# Minibinder design against a GyrI-like domain-containing protein from Bacillota

Target sequence: MAEMTRIEYAEYDERMVVGMMKRTTFEKAGQECWGAAFQNGTFDKLKEIDEWVCPDQDPYIGLGHMSKFEGQNNFQYIIGKFVKTAASVPDGLYSENIPAGTVARIWIESDTLDNIIACAYMLCKEAIEKTGYEIDFRHFYWCDIYTYKRYCEPQEKGERITLDYILPVIKK

Starting minibinder: SLREEMEEAAERSSSVDELFAALVQIVGAYGFSEEARVDAAEVFMDKYPDFAGLIASGRFPPVAPFR

Folding the sequences together gives this model.
């Protein structure tokens, strides 16, 4: 069973997301996005970025733009990092500006990744609304964060893992 | 109404990818307005709140970037 263990709110300055971008179907995104990034040098390029904004340690993110119904049937998914708007973008990486605003960061823990992602949105939504906020659908993105300390290390040890989420919010 | 049209599309759709494509068409018919995009996002998340499971399913954990 998955559970939210922590929620925090922050004011984000305008920033960029920099990384590998794919347009794909939801059913194929795992292999076509994450699988490709592990095979094509994306993370080697991301390690070269010195001007990144670290909300924590070791933050590689998956970011989905869920409100960009732009006349293409496939959604847009980005594997990358948040960086300052003045940062240099390595050749071959995609960049996009993310507007300034309030975000919720939510930690969700379980025995397996599948258990977390099966209910993550509902847990995030409940926590946000319980604390006097609501999800901001006008610039809606979904951001999941993998860290070594909370995800990779516990997974290797067969312990419970945590996945962090970022969602844009408005105070009610 | 626009919202009713989107909700009917959700009723007809049998997969997350089918609904996403239908919502793109409806939003496009309204010029990709902010109101249409917001309504589409809400309808989509109401029907498929577990969409992240499809994105993550079957992939290896991202251990390599940390080494």
């Amino acid at each position: 069973m998955a559970e939210m263990t922590r929620i925090e709110y922050a004011e984000y300055d305008e920033r960029m997301v920099v990384g590998m971008m794919k347009r794909t179907t939801f059913e194929k995104a795992g292999q076509e996005c994450w699988g490709a990034a592990f095979q094509n040098g994306t993370f080697d390029k991301l390690k070269e970025i010195d001007e990144w904004v670290c909300p924590d340690q070791d933050p590689y993110i998956g970011l989905g733009h869920m409100s960009k119904f732009e006349g293409q049937n496939n959604f847009q998914y980005i594997i990358g990092k948040f960086v300052k708007t003045a940062a240099s973008v390595p050749d071959g990486l995609y960049s996009e500006n993310i507007p300034a605003g309030t975000v919720a960061r939510i930690w969700i823990e379980s025995d397996t990744l599948d258990n977390i992602i099966a209910c993550a949105y509902m847990l995030c939504k409940e926590a946000i609304e319980k604390t006097g906020y609501e999800i901001d659908f006008r610039h809606f993105y979904w951001c999941d964060i993998y860290t070594y300390k909370r995800y990779c290390e516990p997974q290797e040890k067969g312990e419970r893992i945590t996945l962090d989420y970022i969602l844009p919010v408005i105070k009610k | 109404s626009l919202r009713e049209e989107m909700e009917e599309a959700a009723e007809r759709s049998s997969s997350v990818d089918e609904l996403f494509a239908a919502l793109v068409q409806i939003v496009g018919a309204y010029g990709f307005s902010e109101e249409a995009r917001v309504d589409a996002a809400e309808v989509f998340m109401d029907k498929y709140p577990d969409f992240a499971g499809l994105i993550a399913s079957g992939r290896f954990p991202p251990v390599a970037p940390f080494r």

All structures here are models, and the effects on binding are estimates drawn from them that no experiment has tested.

## 1. A21M, L23R, E42R and R59K

The starting design is the first baseline, the design a variant is built from and compared with. In the binder's second helix, A21 touches target N73 and L23 touches target F69. E42, in the third helix, lies against target F137, while loop residue R59 has no consistent partner.

The predicted effect of these substitutions on binding, judged against the baseline, is a reduction. The variant cannot be placed reliably on the target and is dropped. Arginine may be a poor substitute for leucine beside an aromatic ring, but any of the changes could be responsible.

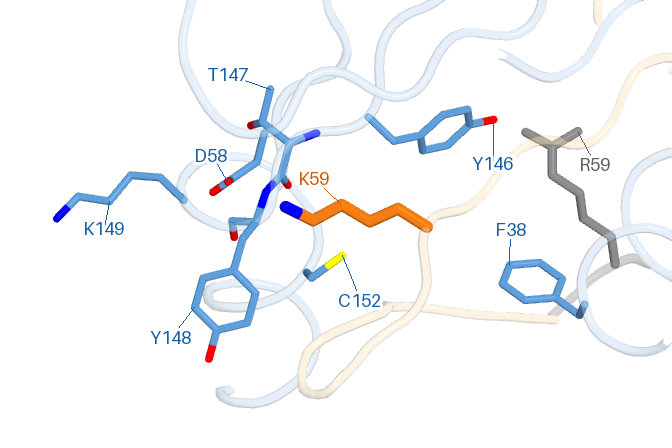
R59K, overlaid on the baseline pose near target F38, Y146 and Y148, with the old side chain gray, the new one orange and target residues blue. These views use one predicted model apiece and draw its polar contacts as dashes; the text counts only contacts that most of the models share.

## 2. A41D, I55A and V63I

Binder A41, in the third helix, meets target S67 and F137. I55, in the fourth, sits among target F26, A29, F75 and Y77, with a backbone hydrogen bond to G30. V63, in the fifth, only grazes the target.

This variant probably binds less tightly, according to the modeling, which finds no dependable pose. A41D puts a charge beside an aromatic ring and I55A removes hydrophobic bulk from an aromatic cluster. Either could be costly, and the baseline stays.

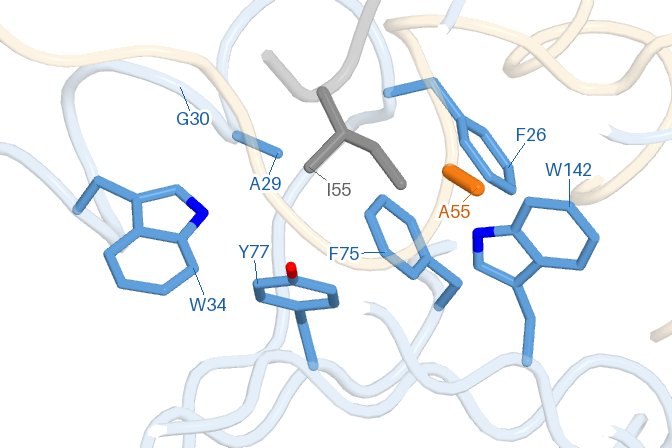
I55A, overlaid on the baseline pose, with target F26, A29, F75 and Y77.

## 3. I55F

Here the only change is to binder I55, the branched side chain nestled against target F26, A29, F75 and Y77.

I55F is predicted to make binding weaker, and its placement is uncertain. Phenylalanine is also hydrophobic, so the likely problem is shape: a broad, rigid ring may not fit where isoleucine does. I55 is retained.

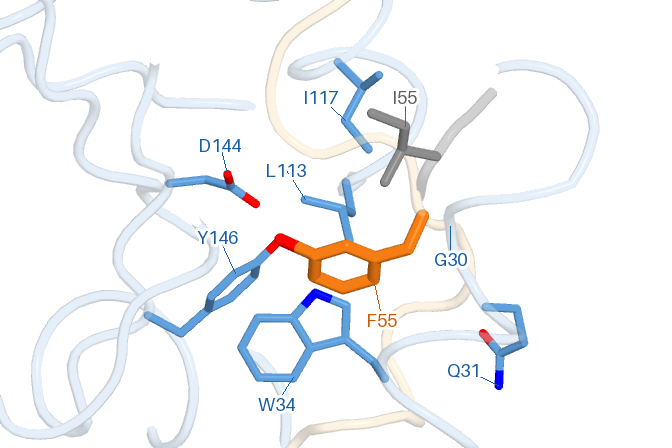
I55F with target G30, W34, L113 and I117.

## 4. A52S and L54K

Both positions lie in the binder's fourth helix, where A52 contacts target I117 and L54 contacts target F26.

The pair's computed effect on binding is an improvement, and it becomes the baseline. S52 lightly brushes target I117, W142, D144 and Y165. K54 still lies against F26, presumably using its hydrocarbon stem while its charge remains in water. Elsewhere, binder E34 gains a salt bridge to target R138 and binder R37 reaches target K68, while contacts with target G71 and Q72 disappear. Both sites appear to tolerate polar residues, though neither substitution can be credited alone.

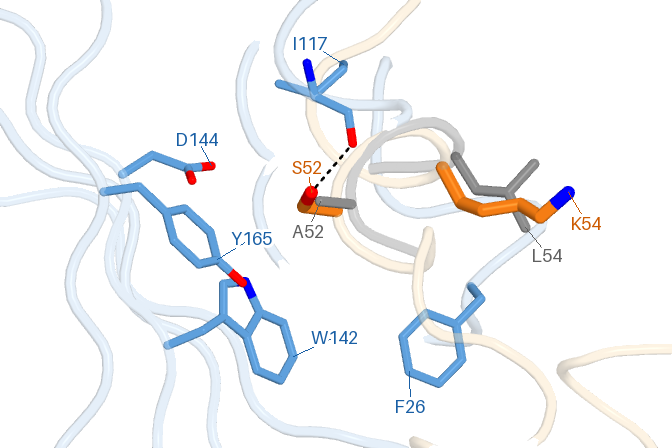
A52S and L54K with target F26, I117, W142, D144 and Y165.

## 5. A21L and F51Q

Binder A21 faces target N73. F51, in the fourth helix, rests against the target's aromatic F26 and W142.

The prediction is that these changes leave the binder holding the target far less tightly, with no trustworthy pose. Exchanging a ring for a polar amide plausibly undermines the aromatic packing. However, this is also the second unfavorable variant to enlarge A21, so crowding there may contribute. Neither change is kept.

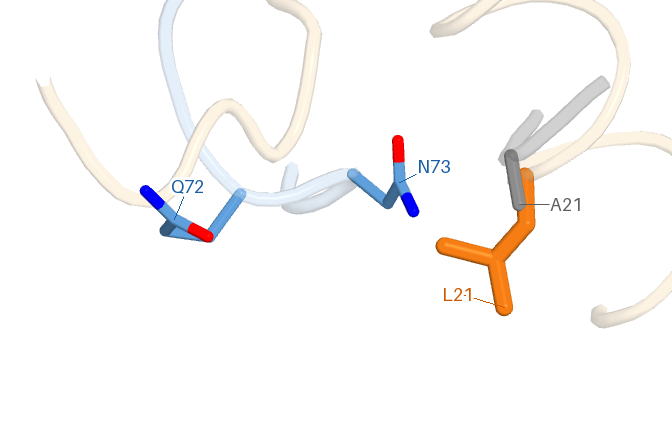
A21L, overlaid on the baseline pose, with target Q72 and N73.

## 6. D17T

Binder D17, in the second helix, touches target T25 and F26 and hydrogen-bonds to the backbone of F26 and E27. It also sits close to the negative charge of E27.

D17T is expected to make binding essentially no different. Threonine has no persistent target contact, and binder F20 and F44 lose target F26, while binder F44 and F51 gain target F75. Relief of charge repulsion may offset the lost hydrogen bonds. The baseline keeps D17.

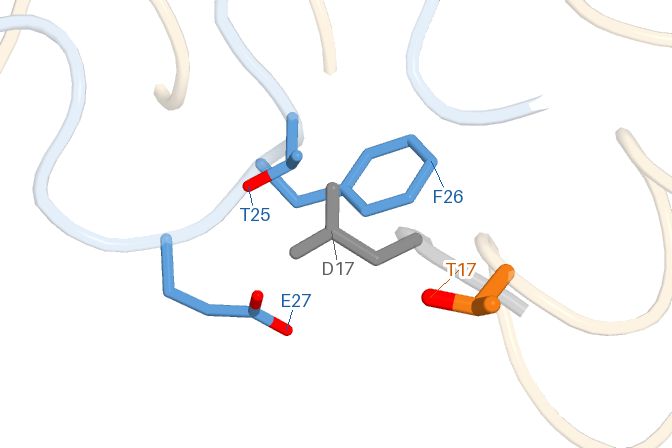
D17T with target T25, F26 and E27.

## 7. A41I, G53A, V63E and A64R

Binder A41 contacts target F137, and G53, in the fourth helix, skims I117. In the fifth helix, V63 lies against target C152, Q155 and E156, and A64 grazes F38.

Relative to the baseline, the modeled effect is an improvement in binding, and all four are carried forward. I41 reaches target S67, F69, F137 and F140, while the other new side chains make only light contact. Binder K54 also gains a salt bridge to target E27. Filling the aromatic patch with isoleucine is an attractive explanation, although alanine at 53 could also steady its helix, and the contributions are not separated.

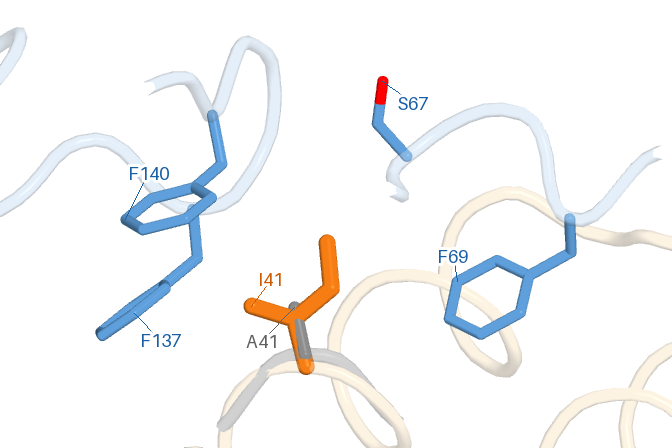
A41I with target S67, F69, F137 and F140.

## 8. A40P, R59G and E63T

Binder A40 contacts target F69 from within the third helix. R59 just reaches target F38, and E63 just reaches E156.

The modeled variant probably binds much less tightly, and no reliable complex emerges. Proline lacks the backbone amide hydrogen a helix needs, so A40P may distort the segment facing F69. Glycine at 59 could also loosen its loop. The set is discarded.

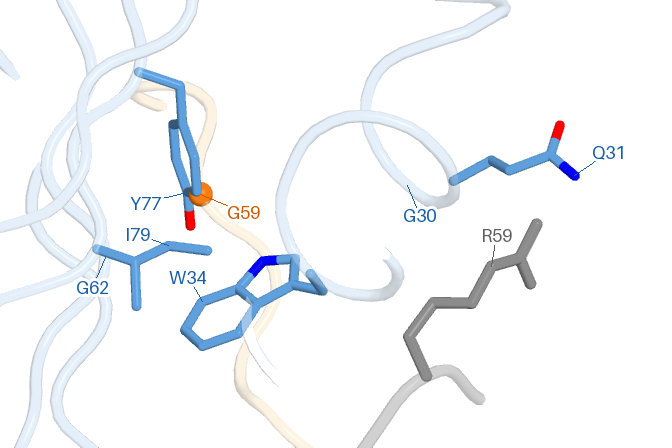
R59G, overlaid on the baseline pose, with target G30, Q31, W34 and Y77.

## 9. R37T, F44L and S52P

In the binder's third helix, R37 hydrogen-bonds to the backbone of target S67 and lies along K68 and F69, while F44 meets F26 and M66. Binder S52 hydrogen-bonds to the backbone of target I117.

Together these substitutions are predicted to make binding much weaker, leaving the pose unresolved. Each has a plausible cost: threonine lacks arginine's reach, leucine offers less surface than phenylalanine, and proline removes a hydroxyl while constraining the helix. The baseline is unchanged.

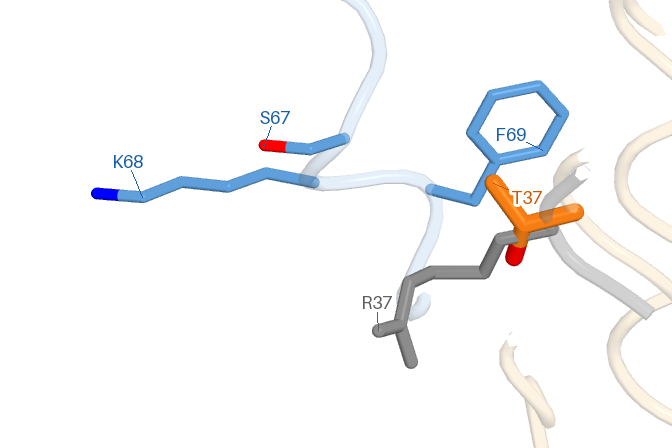
R37T with target S67, K68 and F69.

## 10. G58S, F60Y and P65A

In the loop before the binder's fifth helix, G58 grazes target L113, and F60 contacts target W34, F38, L113 and Y146. Within that helix, P65 touches target Y148.

The computed effect on binding is an improvement, making this the new baseline. S58 approaches target D114, and binder Y60 keeps only W34. A65 lies against target F43 and Y60, with a backbone hydrogen bond to the latter, and binder F66 gains target T147 and Y148. Replacing proline may let this helix settle more favorably, but the loop substitutions could matter as much.

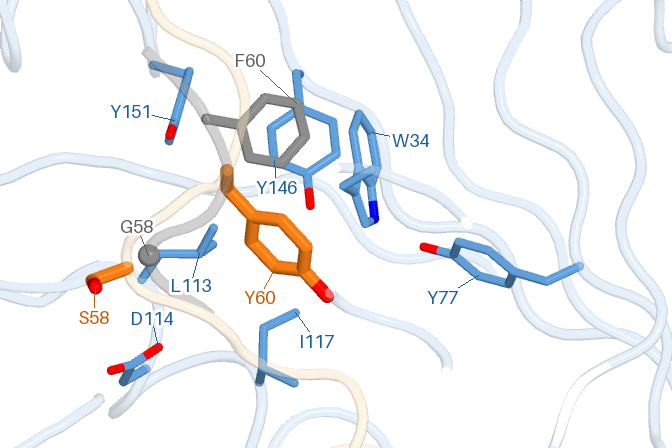
F60Y and G58S with target W34, L113, D114 and Y146.

## 11. D50S

Binder D50 sits in the loop leading into the fourth helix and makes only glancing contact with target A118.

D50S probably leaves the binder much more weakly bound, by the model's estimate, and is not adopted. Serine touches target I117 and hydrogen-bonds to its backbone, but the whole pose shifts. Binder D17 and F20 lose target F26, and D17 loses its bond to the E27 backbone. Aspartate may help hold the loop in shape, an indirect role that its sparse target contact would not reveal.

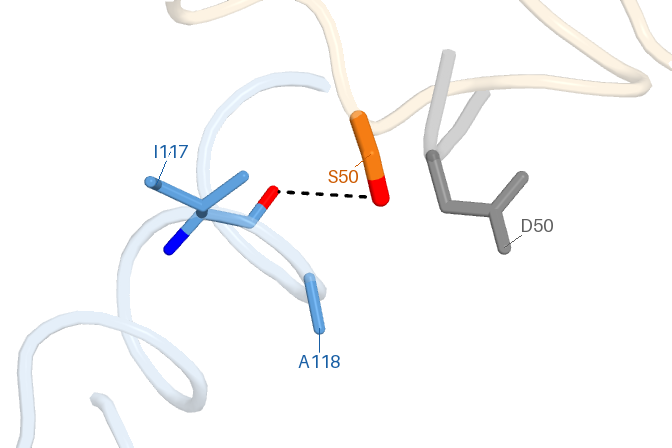
D50S with target I117 and A118.

## 12. V38A

Binder V38, in the third helix, rests against target F137 and R138.

V38A makes predicted binding stronger and joins the baseline. Alanine keeps both partners. Binder I41 gains target M66 and binder D50 sits more firmly against A118, although binder P49 loses target Y121. The smaller side chain may let the helix seat better, and alanine also favors helical structure more than valine does.

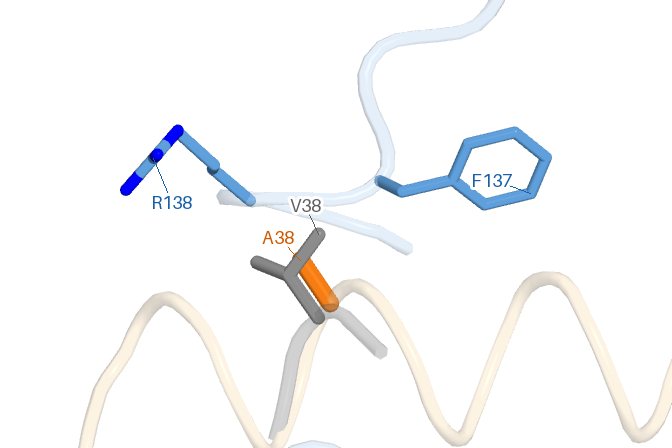
V38A with target F137 and R138.

## 13. F44L, K54E and E63Q

Binder F44 contacts target F26 and M66, and K54 shares a backbone hydrogen bond with target G30. In the current baseline, binder E63 hydrogen-bonds to target Y151 and lies against C152 and Q155.

The expected effect on binding is a large reduction, so the baseline stands. L44 keeps F26 but loses M66, E54 lies beside the like-charged target E27, and Q63 bonds to Q155 instead of Y151. Binder F20 and V27 also lose target F69. Both variants containing F44L fare very poorly, which suggests the ring matters, but neither isolates it.

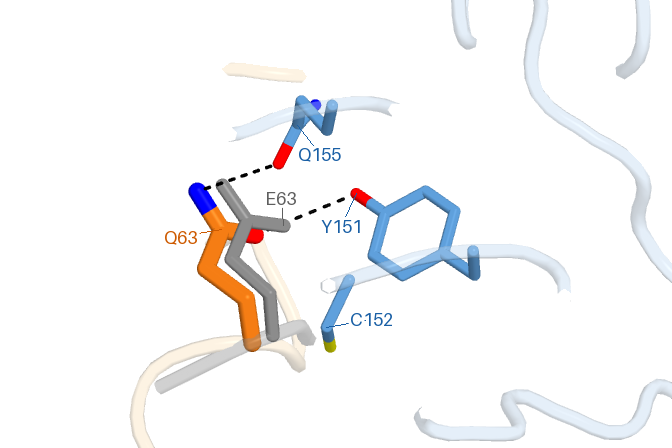
E63Q with target Y151, C152 and Q155.

## 14. F20I, P62G and E63D

Binder F20, in the second helix, is surrounded by target F26, M66, F69, N73, N74 and F75. In the fifth helix, P62 fits against target W34, L113, Y146 and Y151, and E63 bonds to Y151.

Modeling suggests this variant probably binds far less tightly, and it is set aside. The pose moves, I20 retains only F75, and G62 merely brushes Q155. D63 loses Y151 and sits near the negative charge of target E156. Shrinking hydrophobic anchors at both ends of the interface is a likely cause, perhaps compounded by repulsion.

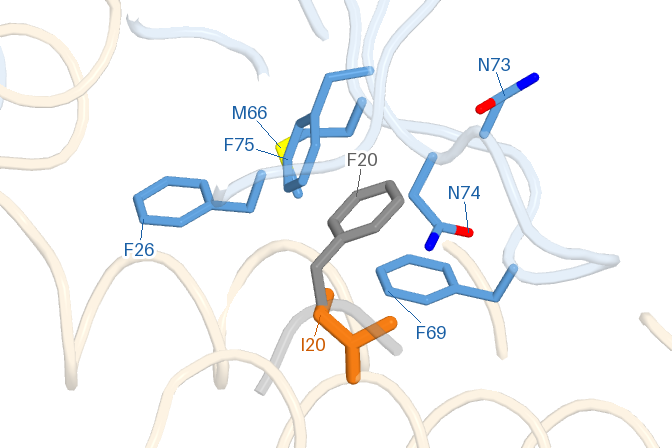
F20I with target F26, M66, F69, N73, N74 and F75.

## 15. D46G, A53G and P61M

These binder residues touch the target only lightly: D46 in the third helix at K125, A53 in the fourth at I117, and loop residue P61 at F38.

The substitutions are computed to make binding weaker and are not kept. G46 has no stable partner, while G53 and M61 keep the same faint contacts. Binder K54 loses its backbone bond to target G30. The local contacts explain little, but adding helical glycines and removing a loop proline may make the binder too flexible.

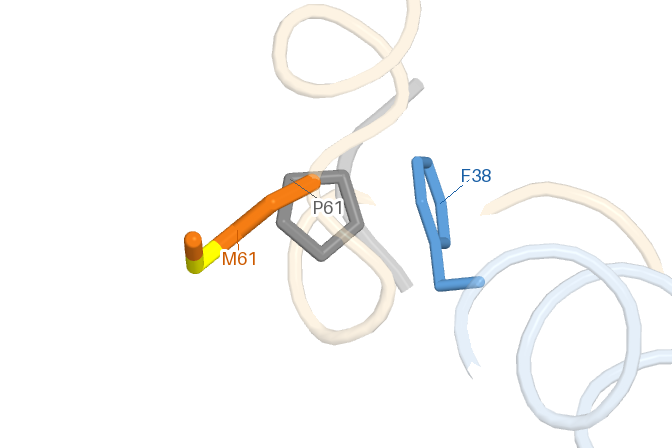
P61M with target F38.

## 16. E35D, E42A and A65L

In the binder's third helix, E35 grazes target R138 and E42 contacts F137. Binder A65 sits against target F43 and Y60.

Judged against the baseline, the predicted effect is a reduction in binding, despite new contacts. D35 forms a salt bridge with R138, A42 keeps F137, and L65 adds target W34, F38 and Y146. However, binder E63 loses target C152 and its bond to Y151. Leucine may nudge the fifth helix out of position, though the other changes could also be at fault. None is carried forward.

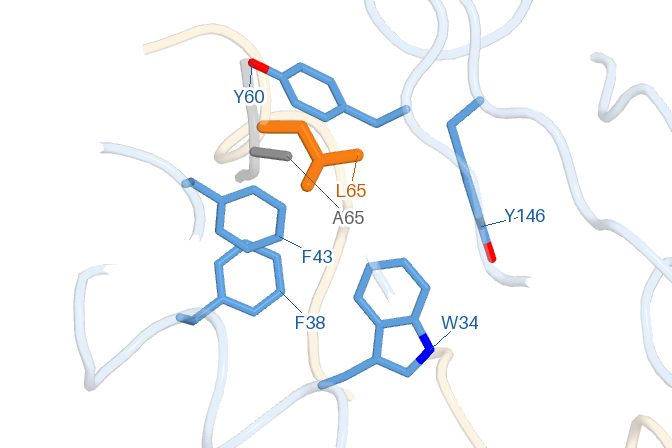
A65L with target W34, F38, F43, Y60 and Y146.

## 17. F66V

Binder F66, near the end of the fifth helix, spreads across target Y60, Y146, T147, Y148 and C152.

F66V probably leaves the binder far less tightly attached, according to the prediction, and is rejected. Valine touches target F43 and Y60 and makes a backbone hydrogen bond to K47, but loses the rest of the patch. Binder E63 also loses target Y151, and binder P62 loses L113. The ring appears to anchor this helix as well as cover the tyrosines.

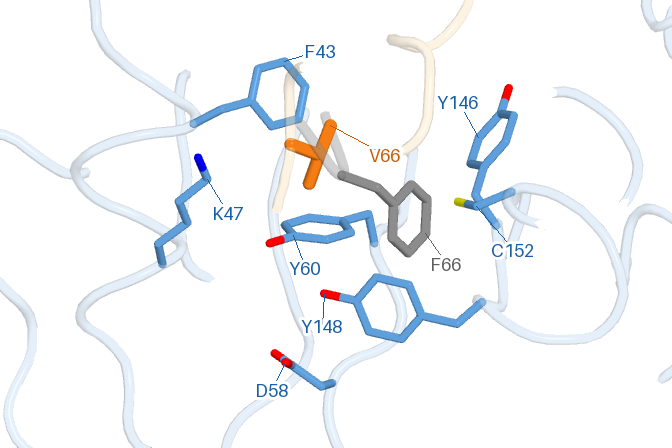
F66V with target F43, K47, Y60, Y146 and Y148.

## The final design and what the target favors

The best design overall is variant 12, which combines V38A, A41I, A52S, G53A, L54K, G58S, F60Y, V63E, A64R and P65A. Its interface is modeled with confidence, and its predicted binding is far better than that of the starting design.

Final sequence: SLREEMEEAAERSSSVDELFAALVQIVGAYGFSEEARADAIEVFMDKYPDFSAKIASSRYPPERAFR

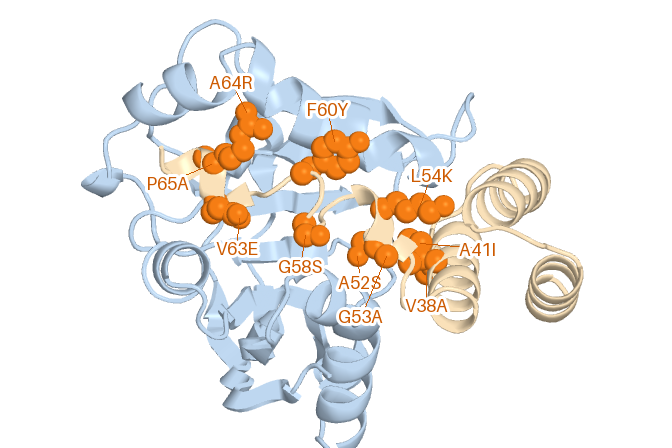
The final complex, with the target pale blue, the binder pale orange and side chains that differ from the start as orange spheres.

The predictions favor hydrophobic side chains fitted to the target's aromatic patches. Binder F20, F44, F51 and I55 gather around target F26, binder I41 spans target F69, F137 and F140, and binder P62 and F66 engage the region around target Y146. Single substitutions support phenylalanine over valine at binder position 66 and isoleucine over phenylalanine at 55. The case for the other anchors rests on their contacts and on combined changes.

Elsewhere on the binder, the models prefer alanine to valine at 38 and aspartate to serine at 50, and the best design keeps alanine at 21 and 65. Its polar contacts include binder E34 with target R138, R37 with the target S67 backbone, E63 with target Y151 and R67 with target E156. Binder position 17 accepts threonine with little predicted change.

The predictions argue against shrinking the aromatic anchors and, less directly, against introducing proline or glycine into the helices or placing acidic residues closer to target E27 and E156. They also give little reason to value an added local contact when it comes with lost packing elsewhere in the interface.